A patch of exposed hydrophobic side chains, bordered by charges and by open backbone groups, asks a binder to cover nonpolar surface without leaving polar atoms buried and unpaired. Fatty acid-binding protein homolog 8 from Caenorhabditis presents such a site, formed by a helix and nearby loop and strand residues. It is examined here with a ranked series of variants of an 83-residue helical minibinder. All structures and binding effects described are computed predictions, not measurements.

Target sequence: MVSMKEFIGRWKLVHSENFEEYLKEIGVGLLIRKAASLTSPTLEIKLDGDTWHFNQYSTFKNNKLAFKIREKFVEIAPDERSYNTLVTFENGKFISHQDKIKENHHSSVFTTWLENGKLLQTYQSGSVICRREFVKE

Starting binder sequence: SERLNEEQMQRIVAAQDALERGGEKAFEAKVGELSPFEQKVARIIGADFKEEIPRLRRFGYSTEDIAYYAKHATEELIRKNYM

Predicted starting complex, target first:
Amino acid sequence: MVSMKEFIGRWKLVHSENFEEYLKEIGVGLLIRKAASLTSPTLEIKLDGDTWHFNQYSTFKNNKLAFKIREKFVEIAPDERSYNTLVTFENGKFISHQDKIKENHHSSVFTTWLENGKLLQTYQSGSVICRREFVKE
Amino acid sequence: SERLNEEQMQRIVAAQDALERGGEKAFEAKVGELSPFEQKVARIIGADFKEEIPRLRRFGYSTEDIAYYAKHATEELIRKNYM
């Protein structure tokens, strides 16, 4: 069983599959998809009291996310769309359910876990799954 | 289906570059120099970029960065779908 504290730190992207395909599925246009997919972000994970921070830094766009486990909130994602978001921690994984607010937007599920010293993420919308891998800095 | 050659692609790329650097007026001037099929493709690509350019500017990208990304996105789209 992986301790939640093992997620804390800075993680650098080293592998990405289907990220551009995921962005296309959720309706991100071609130009922004190209700009975003050419970046190699760093993910900073912190815990302050019971508030988790998942902060993403890149030359494309920085994104700060703060949440409490099992507390719904309105998330403004890097694509500037709003979601009703709930993050749970289940079986050693953070699971973020981003539910669309507008009918013509897309819902996603983000899963973050640790495996063999790497931080792994999947981003899923519909049948499209993106996989990203990070190593600790 | 009509196909584009390398020279036609570069003319369309020049129109997209004009869009990023000089806006819709500069784009339309460049598009006016193109064949009817080239104009059709340029307008399809330009429509995709219409809202994205202002978003990239809000993200802090320079005109030169945006032109770079637009050039590569245009070339890739044309090679995949029209060449």

The starting binder lays helices 3 and 4 against the target helix bearing L30, L31, I32, K34, A35 and L38. The end of binder helix 3 and the following loop reach target T59, F60, K61 and E80. Each mutant is compared with the parent, meaning the best design at that point, and substitutions always refer to the binder.

The first mutant, Y69I/A73W, alters helix 4, where Y69 rests on target A35 and L38 and A73 lies against target L30 and K34. Once these substitutions are made, the binder is expected to grip the target more loosely than the parent does. No reliable bound arrangement emerges, so new contacts cannot be assigned. Tryptophan may be too large for the space alanine occupies, but its effect cannot be separated from that of Y69I. The starting design remains the parent.

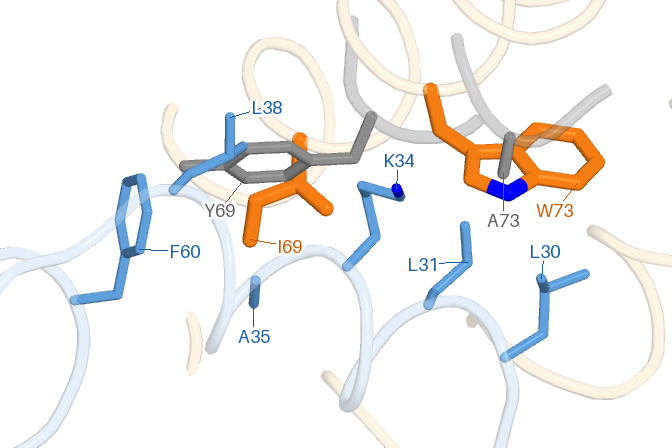
Y69I/A73W is shown with old side chains in gray, new ones in orange, and target L30, L31, K34, A35, L38 and F60 in blue. Only one of the repeated predictions is pictured each time, with dashes for its possible hydrogen bonds; some don't hold up in repeat predictions, and the text doesn't count them.

E76D shortens an acidic side chain on helix 4 that forms a salt bridge with target K34 and also lies near target E20. The predicted affinity class for E76D is improved. Aspartate keeps the salt bridge without the close approach to the target glutamate, and binder D48 gains contact with target L30. Removing one methylene probably eases repulsion between like charges while preserving the attraction. E76D is carried forward.

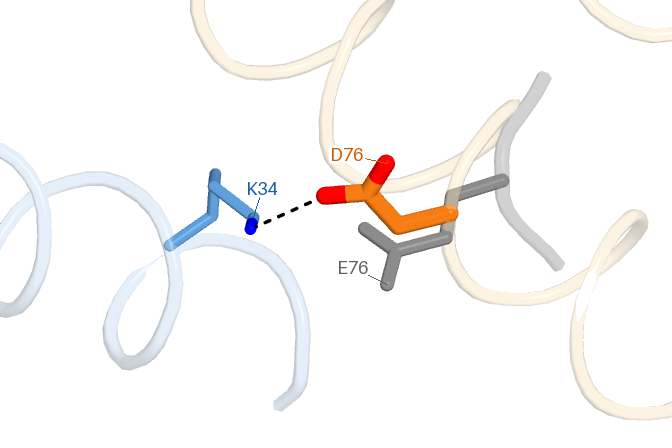
E76D is shown with target K34.

D48V replaces a helix 3 aspartate that sits against target G29 and L30 and hydrogen bonds to the L30 backbone. The binder bearing D48V is predicted to stick to the target far worse than the parent. Valine still touches target L30, but the hydrogen bond is gone, as is the one from binder E52 to target G29. Binder D76 and K80 also come near like charges, target E20 and K24 respectively. The carboxylate likely anchors the binder at the start of the target helix, where backbone amides lack partners, and valine cannot do this. The parent keeps D48.

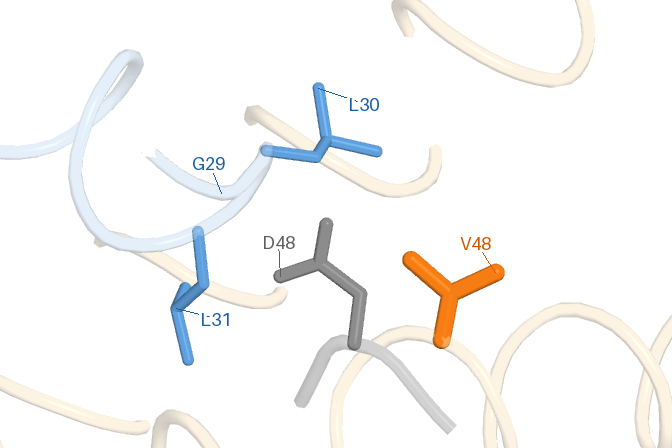
D48V is shown with target G29, L30 and L31.

L77F exchanges a helix 4 leucine that contacts target L30 for an aromatic residue. The L77F variant shows improved binding in the prediction. Phenylalanine meets the same target leucine, and binder I45 now reaches it too. The broader ring plausibly completes a hydrophobic enclosure around that side chain. L77F joins E76D in the parent.

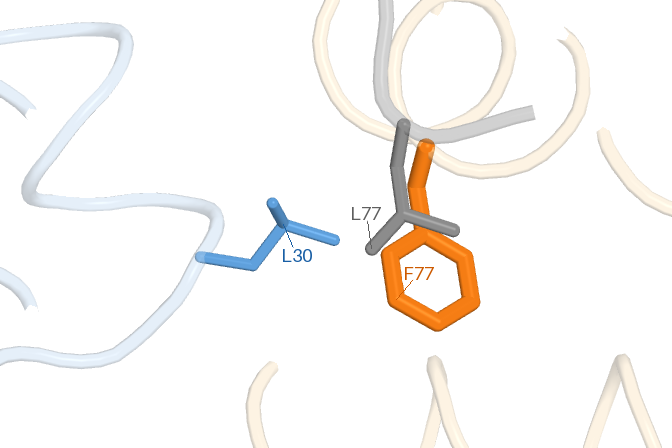
L77F is shown with target L30.

Y69T/H72V places two β-branched residues on helix 4, where Y69 covers target A35 and L38 and H72 only grazes target K34. Carrying Y69T/H72V, the binder is improved in computed binding relative to the parent. T69 contacts target L31, K34 and A35, and V72 settles against target K34. Binder L56 and Y61 both reach target A35, although Y61 gives up its hydrogen bonds to the backbone of target T59 and F60. Smaller side chains may let the helices sit closer together, but neither substitution can be credited alone. Both are carried forward.

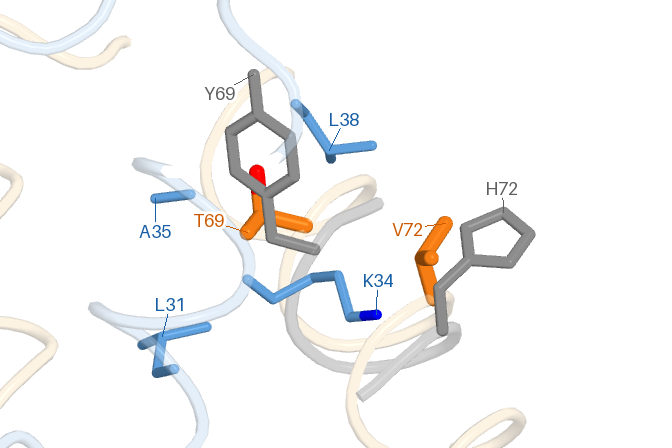
Y69T/H72V is shown with target L31, K34, A35 and L38.

E20V/D65R changes two acidic binder residues, on helices 1 and 4, neither of which has a persistent contact with the target. In the model, the pair appears to have essentially no effect on binding. V20 stays out of the interface, whereas R65 lies against target T59 and hydrogen bonds to its backbone and side chain. Binder D48 gains a bond to the backbone of target L31, and binder I45 loses contact with target L30. The new polar contacts may do little more than repay the cost of displacing water. The parent is retained.

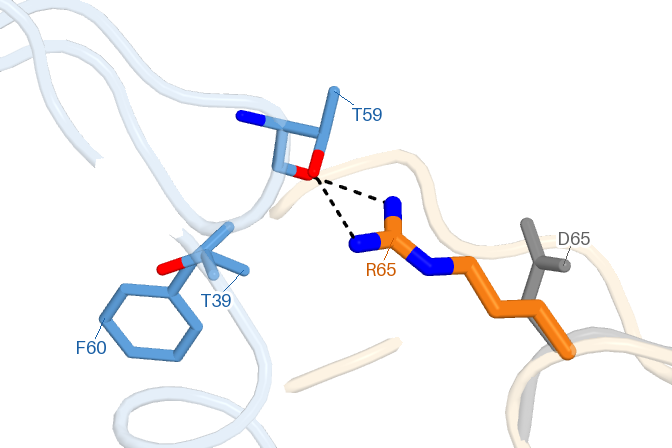
D65R is shown with target T39, T59 and F60.

A73E introduces a carboxylate at a helix 4 position where alanine abuts target K34. With A73E in place, the binder is expected to grip the target far more loosely than the parent does. Glutamate touches target L30 and K34 but comes close to target E20. Packing is lost between binder L56 and target A35, and between binder D76 and target K34. Added bulk and charge repulsion probably combine to unseat the helices, and A73 is kept.

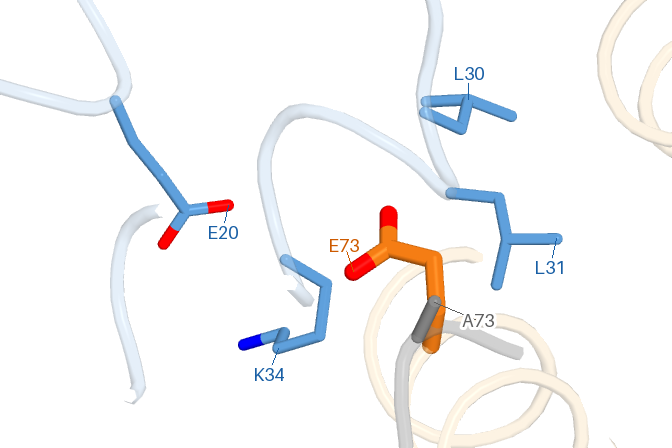
A73E is shown with target E20, L30, L31 and K34.

F49V/R55F/L56F/D76N spans both contact helices. In the parent, F49 contacts target L30 and L31, R55 brushes target I32, D79 and E80, L56 covers target L31, I32 and A35, and D76 pairs with target K34. The predicted affinity class for this mutant is severely compromised. F55 spreads over target I32, F60, K61, D79 and E80, and F56 adds target F60, which binder F59 no longer touches. V49 retains only target L31, and N76 meets target K34 without a salt bridge. The lost charge pair and crowding by the new rings are both plausible causes, and the wider contact does not compensate. None of these substitutions is kept.

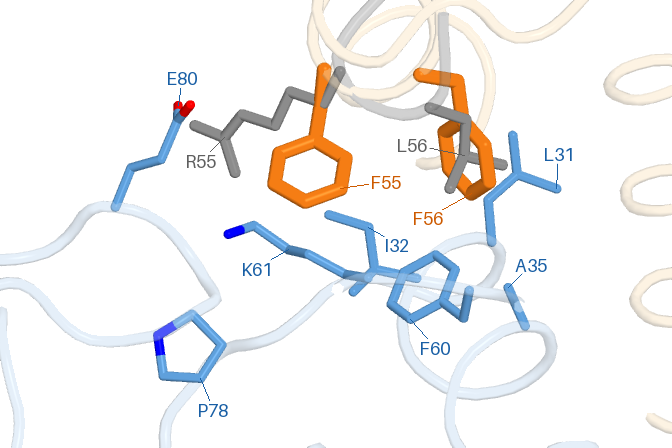
R55F and L56F are shown with target L31, I32, A35, F60, K61, P78 and E80.

D48M/F49W alters neighbours on helix 3: D48, which contacts target G29 and bonds to the backbone of target L30, and F49, which leans on target L30 and L31. The binder bearing both is modelled as sticking to the target far worse than the parent. M48 scarcely reaches target L30, and W49 contacts only target L31. Binder I45 and L56 lose some packing, and binder E52 loses its bond to the backbone of target I32. As with D48V, removal of the carboxylate is a likely cause, though the larger ring may contribute. The parent stands.

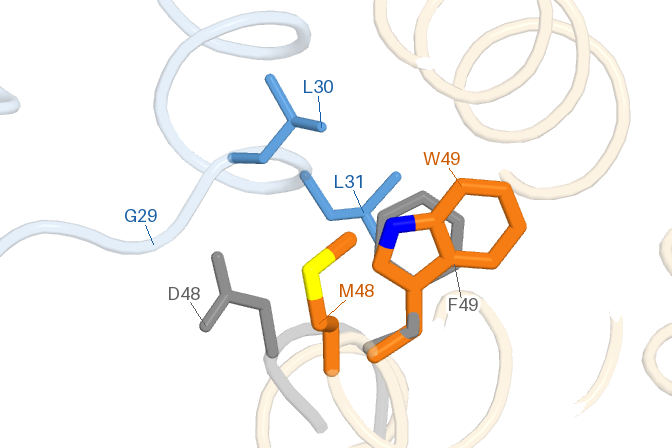
D48M/F49W is shown with target G29, L30 and L31.

F49L/A73L puts leucine in place of both the ring that meets target L30 and L31 and the methyl group beside target K34. This variant shows greatly reduced binding in the prediction, and its position on the target cannot be assigned with confidence. Crowding at binder position 73 would agree with the earlier mutants that enlarge this residue, although F49L is not tested separately. Neither substitution is adopted.

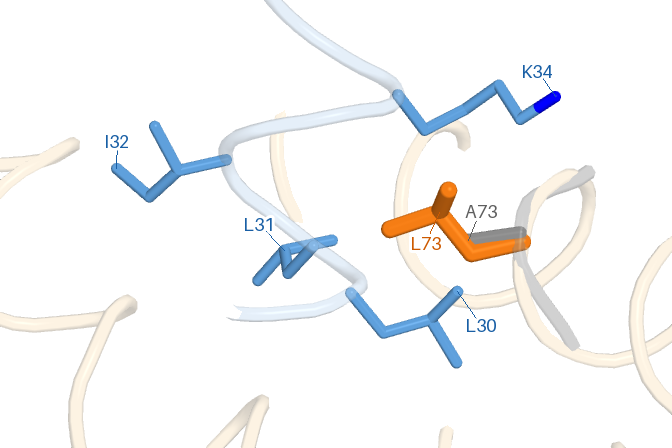
A73L, with the mutant laid onto the earlier design's pose, is shown with target L30, L31, I32 and K34.

D65R, made on its own, reverses the charge of a helix 4 residue with no lasting target contact. Carrying D65R, the binder is about unchanged in predicted binding relative to the parent. Arginine again rests on target T59 and hydrogen bonds to its side chain and backbone. Desolvating and ordering a long, flexible side chain may offset what these bonds provide. The parent stays as it is.

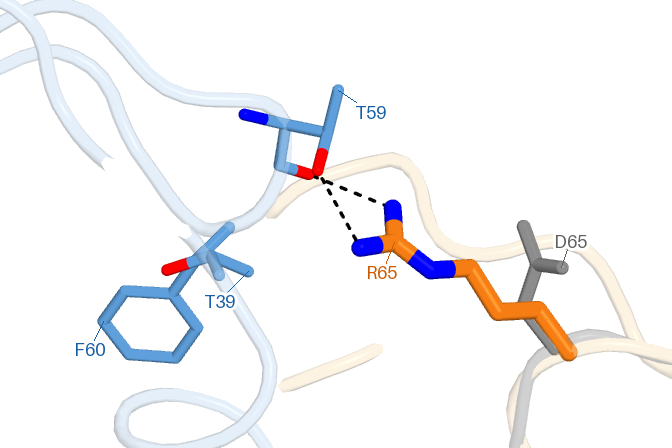
D65R is shown with target T39, T59 and F60.

I45L/L56I/T69L/A73Y changes residues around the target helix. I45 touches target L30, L56 touches target L31, I32 and A35, T69 touches target L31, K34 and A35, and A73 touches target K34. In the calculation, the combination appears to impair binding severely. No dependable complex is obtained. Larger residues at binder positions 69 and 73 could hold helix 4 away from the target, but the individual effects are unresolved. The mutant is set aside.

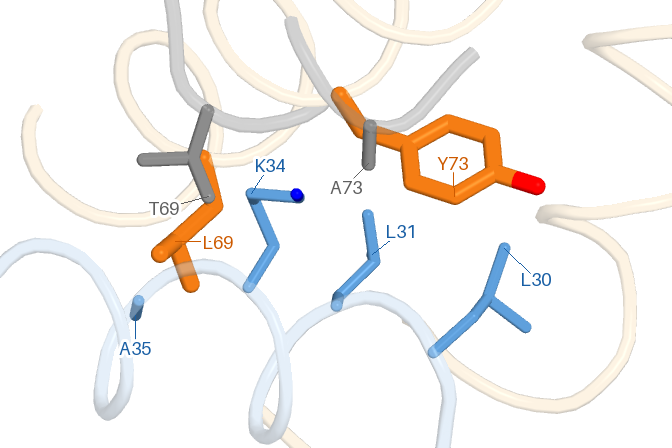
T69L and A73Y are shown with target L30, L31, K34 and A35.

E52Y/A70I/D76F/F77M replaces a helix 3 glutamate that hydrogen bonds to the target backbone from G29 through I32. On helix 4, it replaces A70, in marginal contact with target L31, D76, paired with target K34, and F77, against target L30. Once these substitutions are made, the binder is predicted to hold the target far more loosely than the parent does. The bound geometry is too uncertain to describe. Tyrosine may not fit against the start of the target helix, and phenylalanine cannot form the salt bridge, but no single cause is isolated. The parent is again retained.

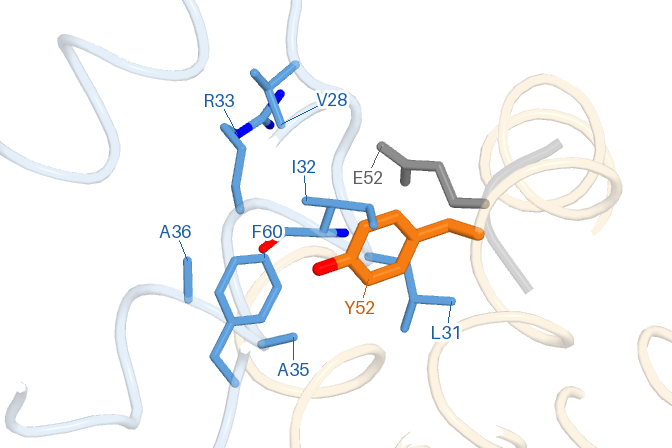
E52Y, with the mutant laid onto the earlier design's pose, is shown with target V28, L31, I32, R33, A35, A36 and F60.

D48Y puts an aromatic ring in place of the aspartate that contacts target G29 and L30 and bonds to the L30 backbone. The computed affinity class for D48Y is compromised. Tyrosine preserves contact with both target residues but lacks the backbone hydrogen bond. The retained packing may explain why the penalty is smaller than that of D48V in an earlier parent, while the missing bond is common to every replacement at this position. D48 stays.

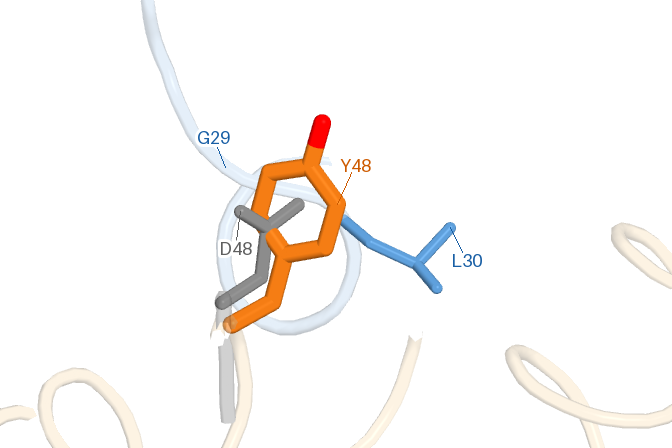
D48Y is shown with target G29 and L30.

I12V/E20V/E52G/D65R spans helices 1, 3 and 4. Binder I12, E20 and D65 have no consistent target contact, whereas E52 bonds to the target backbone from G29 through I32 and lies against target G29, L31 and I32. The binder bearing these substitutions is predicted to stick to the target better than the parent. G52 only skims target L31 and I32, V12 and V20 remain outside the interface, and R65 engages target T59. Binder D48 adds a bond to the backbone of target L31, and binder I45 leaves target L30.

Because E20V/D65R produces those same changes at binder positions 45, 48 and 65 with no predicted benefit, the gain presumably involves E52G or I12V, perhaps in combination with the others. Glycine may spare the cost of burying another carboxylate near binder D48, but the contacts do not explain the result. All four substitutions are carried forward.

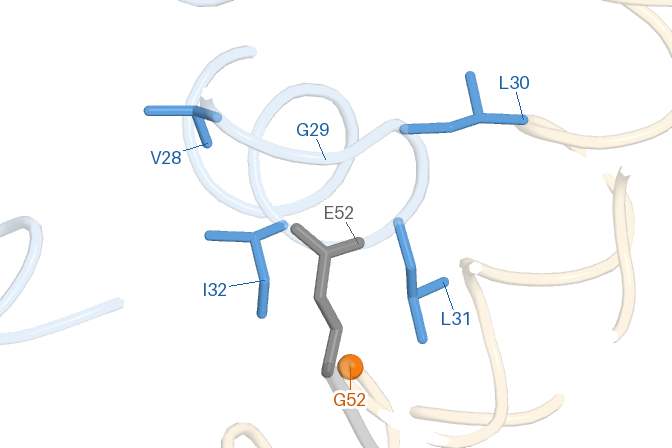
E52G is shown with target V28, G29, L30, L31 and I32.

F49T exchanges the helix 3 ring lying on target L30 and L31 for a small polar side chain. The F49T variant shows essentially unchanged binding in the model. Threonine makes only a glancing contact with target L31, which suggests that the ring contributes little net stabilization in this parent. F49 is retained.

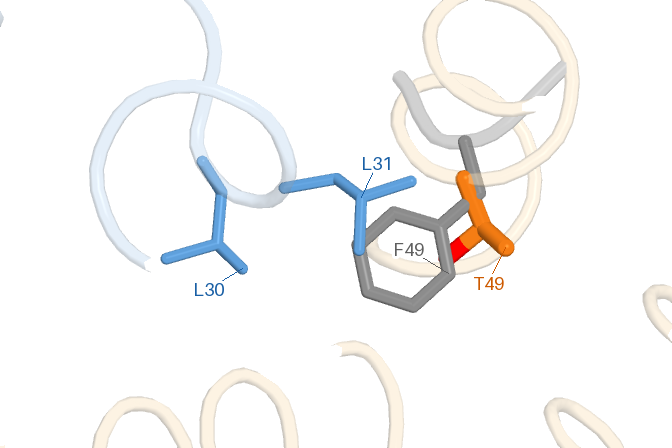
F49T is shown with target L30 and L31.

L56I moves the branch point of a helix 3 side chain that covers target L31, I32 and A35. Carrying L56I, the binder is about level with the parent in predicted binding. Isoleucine keeps target L31 and I32 but loses A35, so that contact seems dispensable when the remaining hydrophobic packing is preserved. The parent keeps L56.

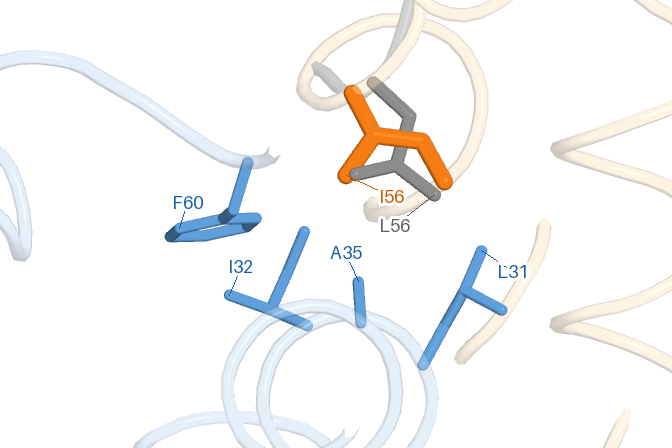
L56I is shown with target L31, I32, A35 and F60.

The best design of the series is I12V/E20V/E52G/D65R/Y69T/H72V/E76D/L77F. It is predicted to bind far better than the starting design, and its interface is modelled with confidence.

Final binder sequence: SERLNEEQMQRVVAAQDALVRGGEKAFEAKVGELSPFEQKVARIIGADFKEGIPRLRRFGYSTERIAYTAKVATEDFIRKNYM

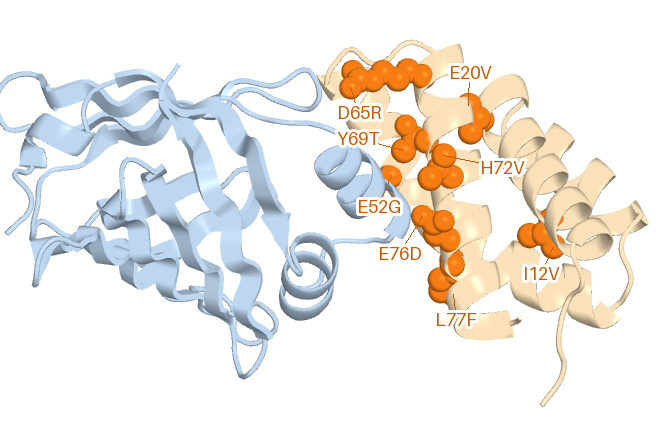
The final complex is shown with the target in pale blue, the binder in pale orange, and side chains that differ from the start as orange spheres.

Against this target, the predictions favor a close hydrophobic fit around the helix running from target L30 to A35, flanked by two short carboxylates. Binder D48 satisfies the backbone at the start of that helix, and binder D76 pairs with target K34 while staying clear of target E20. The favored packing uses phenylalanine at binder position 77, leucine or isoleucine at 56, alanine at 73, and the compact pair T69 and V72. At the edge, binder R55 and R58 pair with target E80, and binder F59 and Y61 cover target F60, although none of these is tested alone.

In the best design, binder position 49 tolerates threonine and position 52 needs no side chain, while arginine at 65 adds hydrogen bonds with no predicted gain of its own. The predictions disfavor replacing D48 and every mutant that enlarges A73, as well as the combinations that remove the salt bridge to target K34 while adding aromatic bulk to helix 3.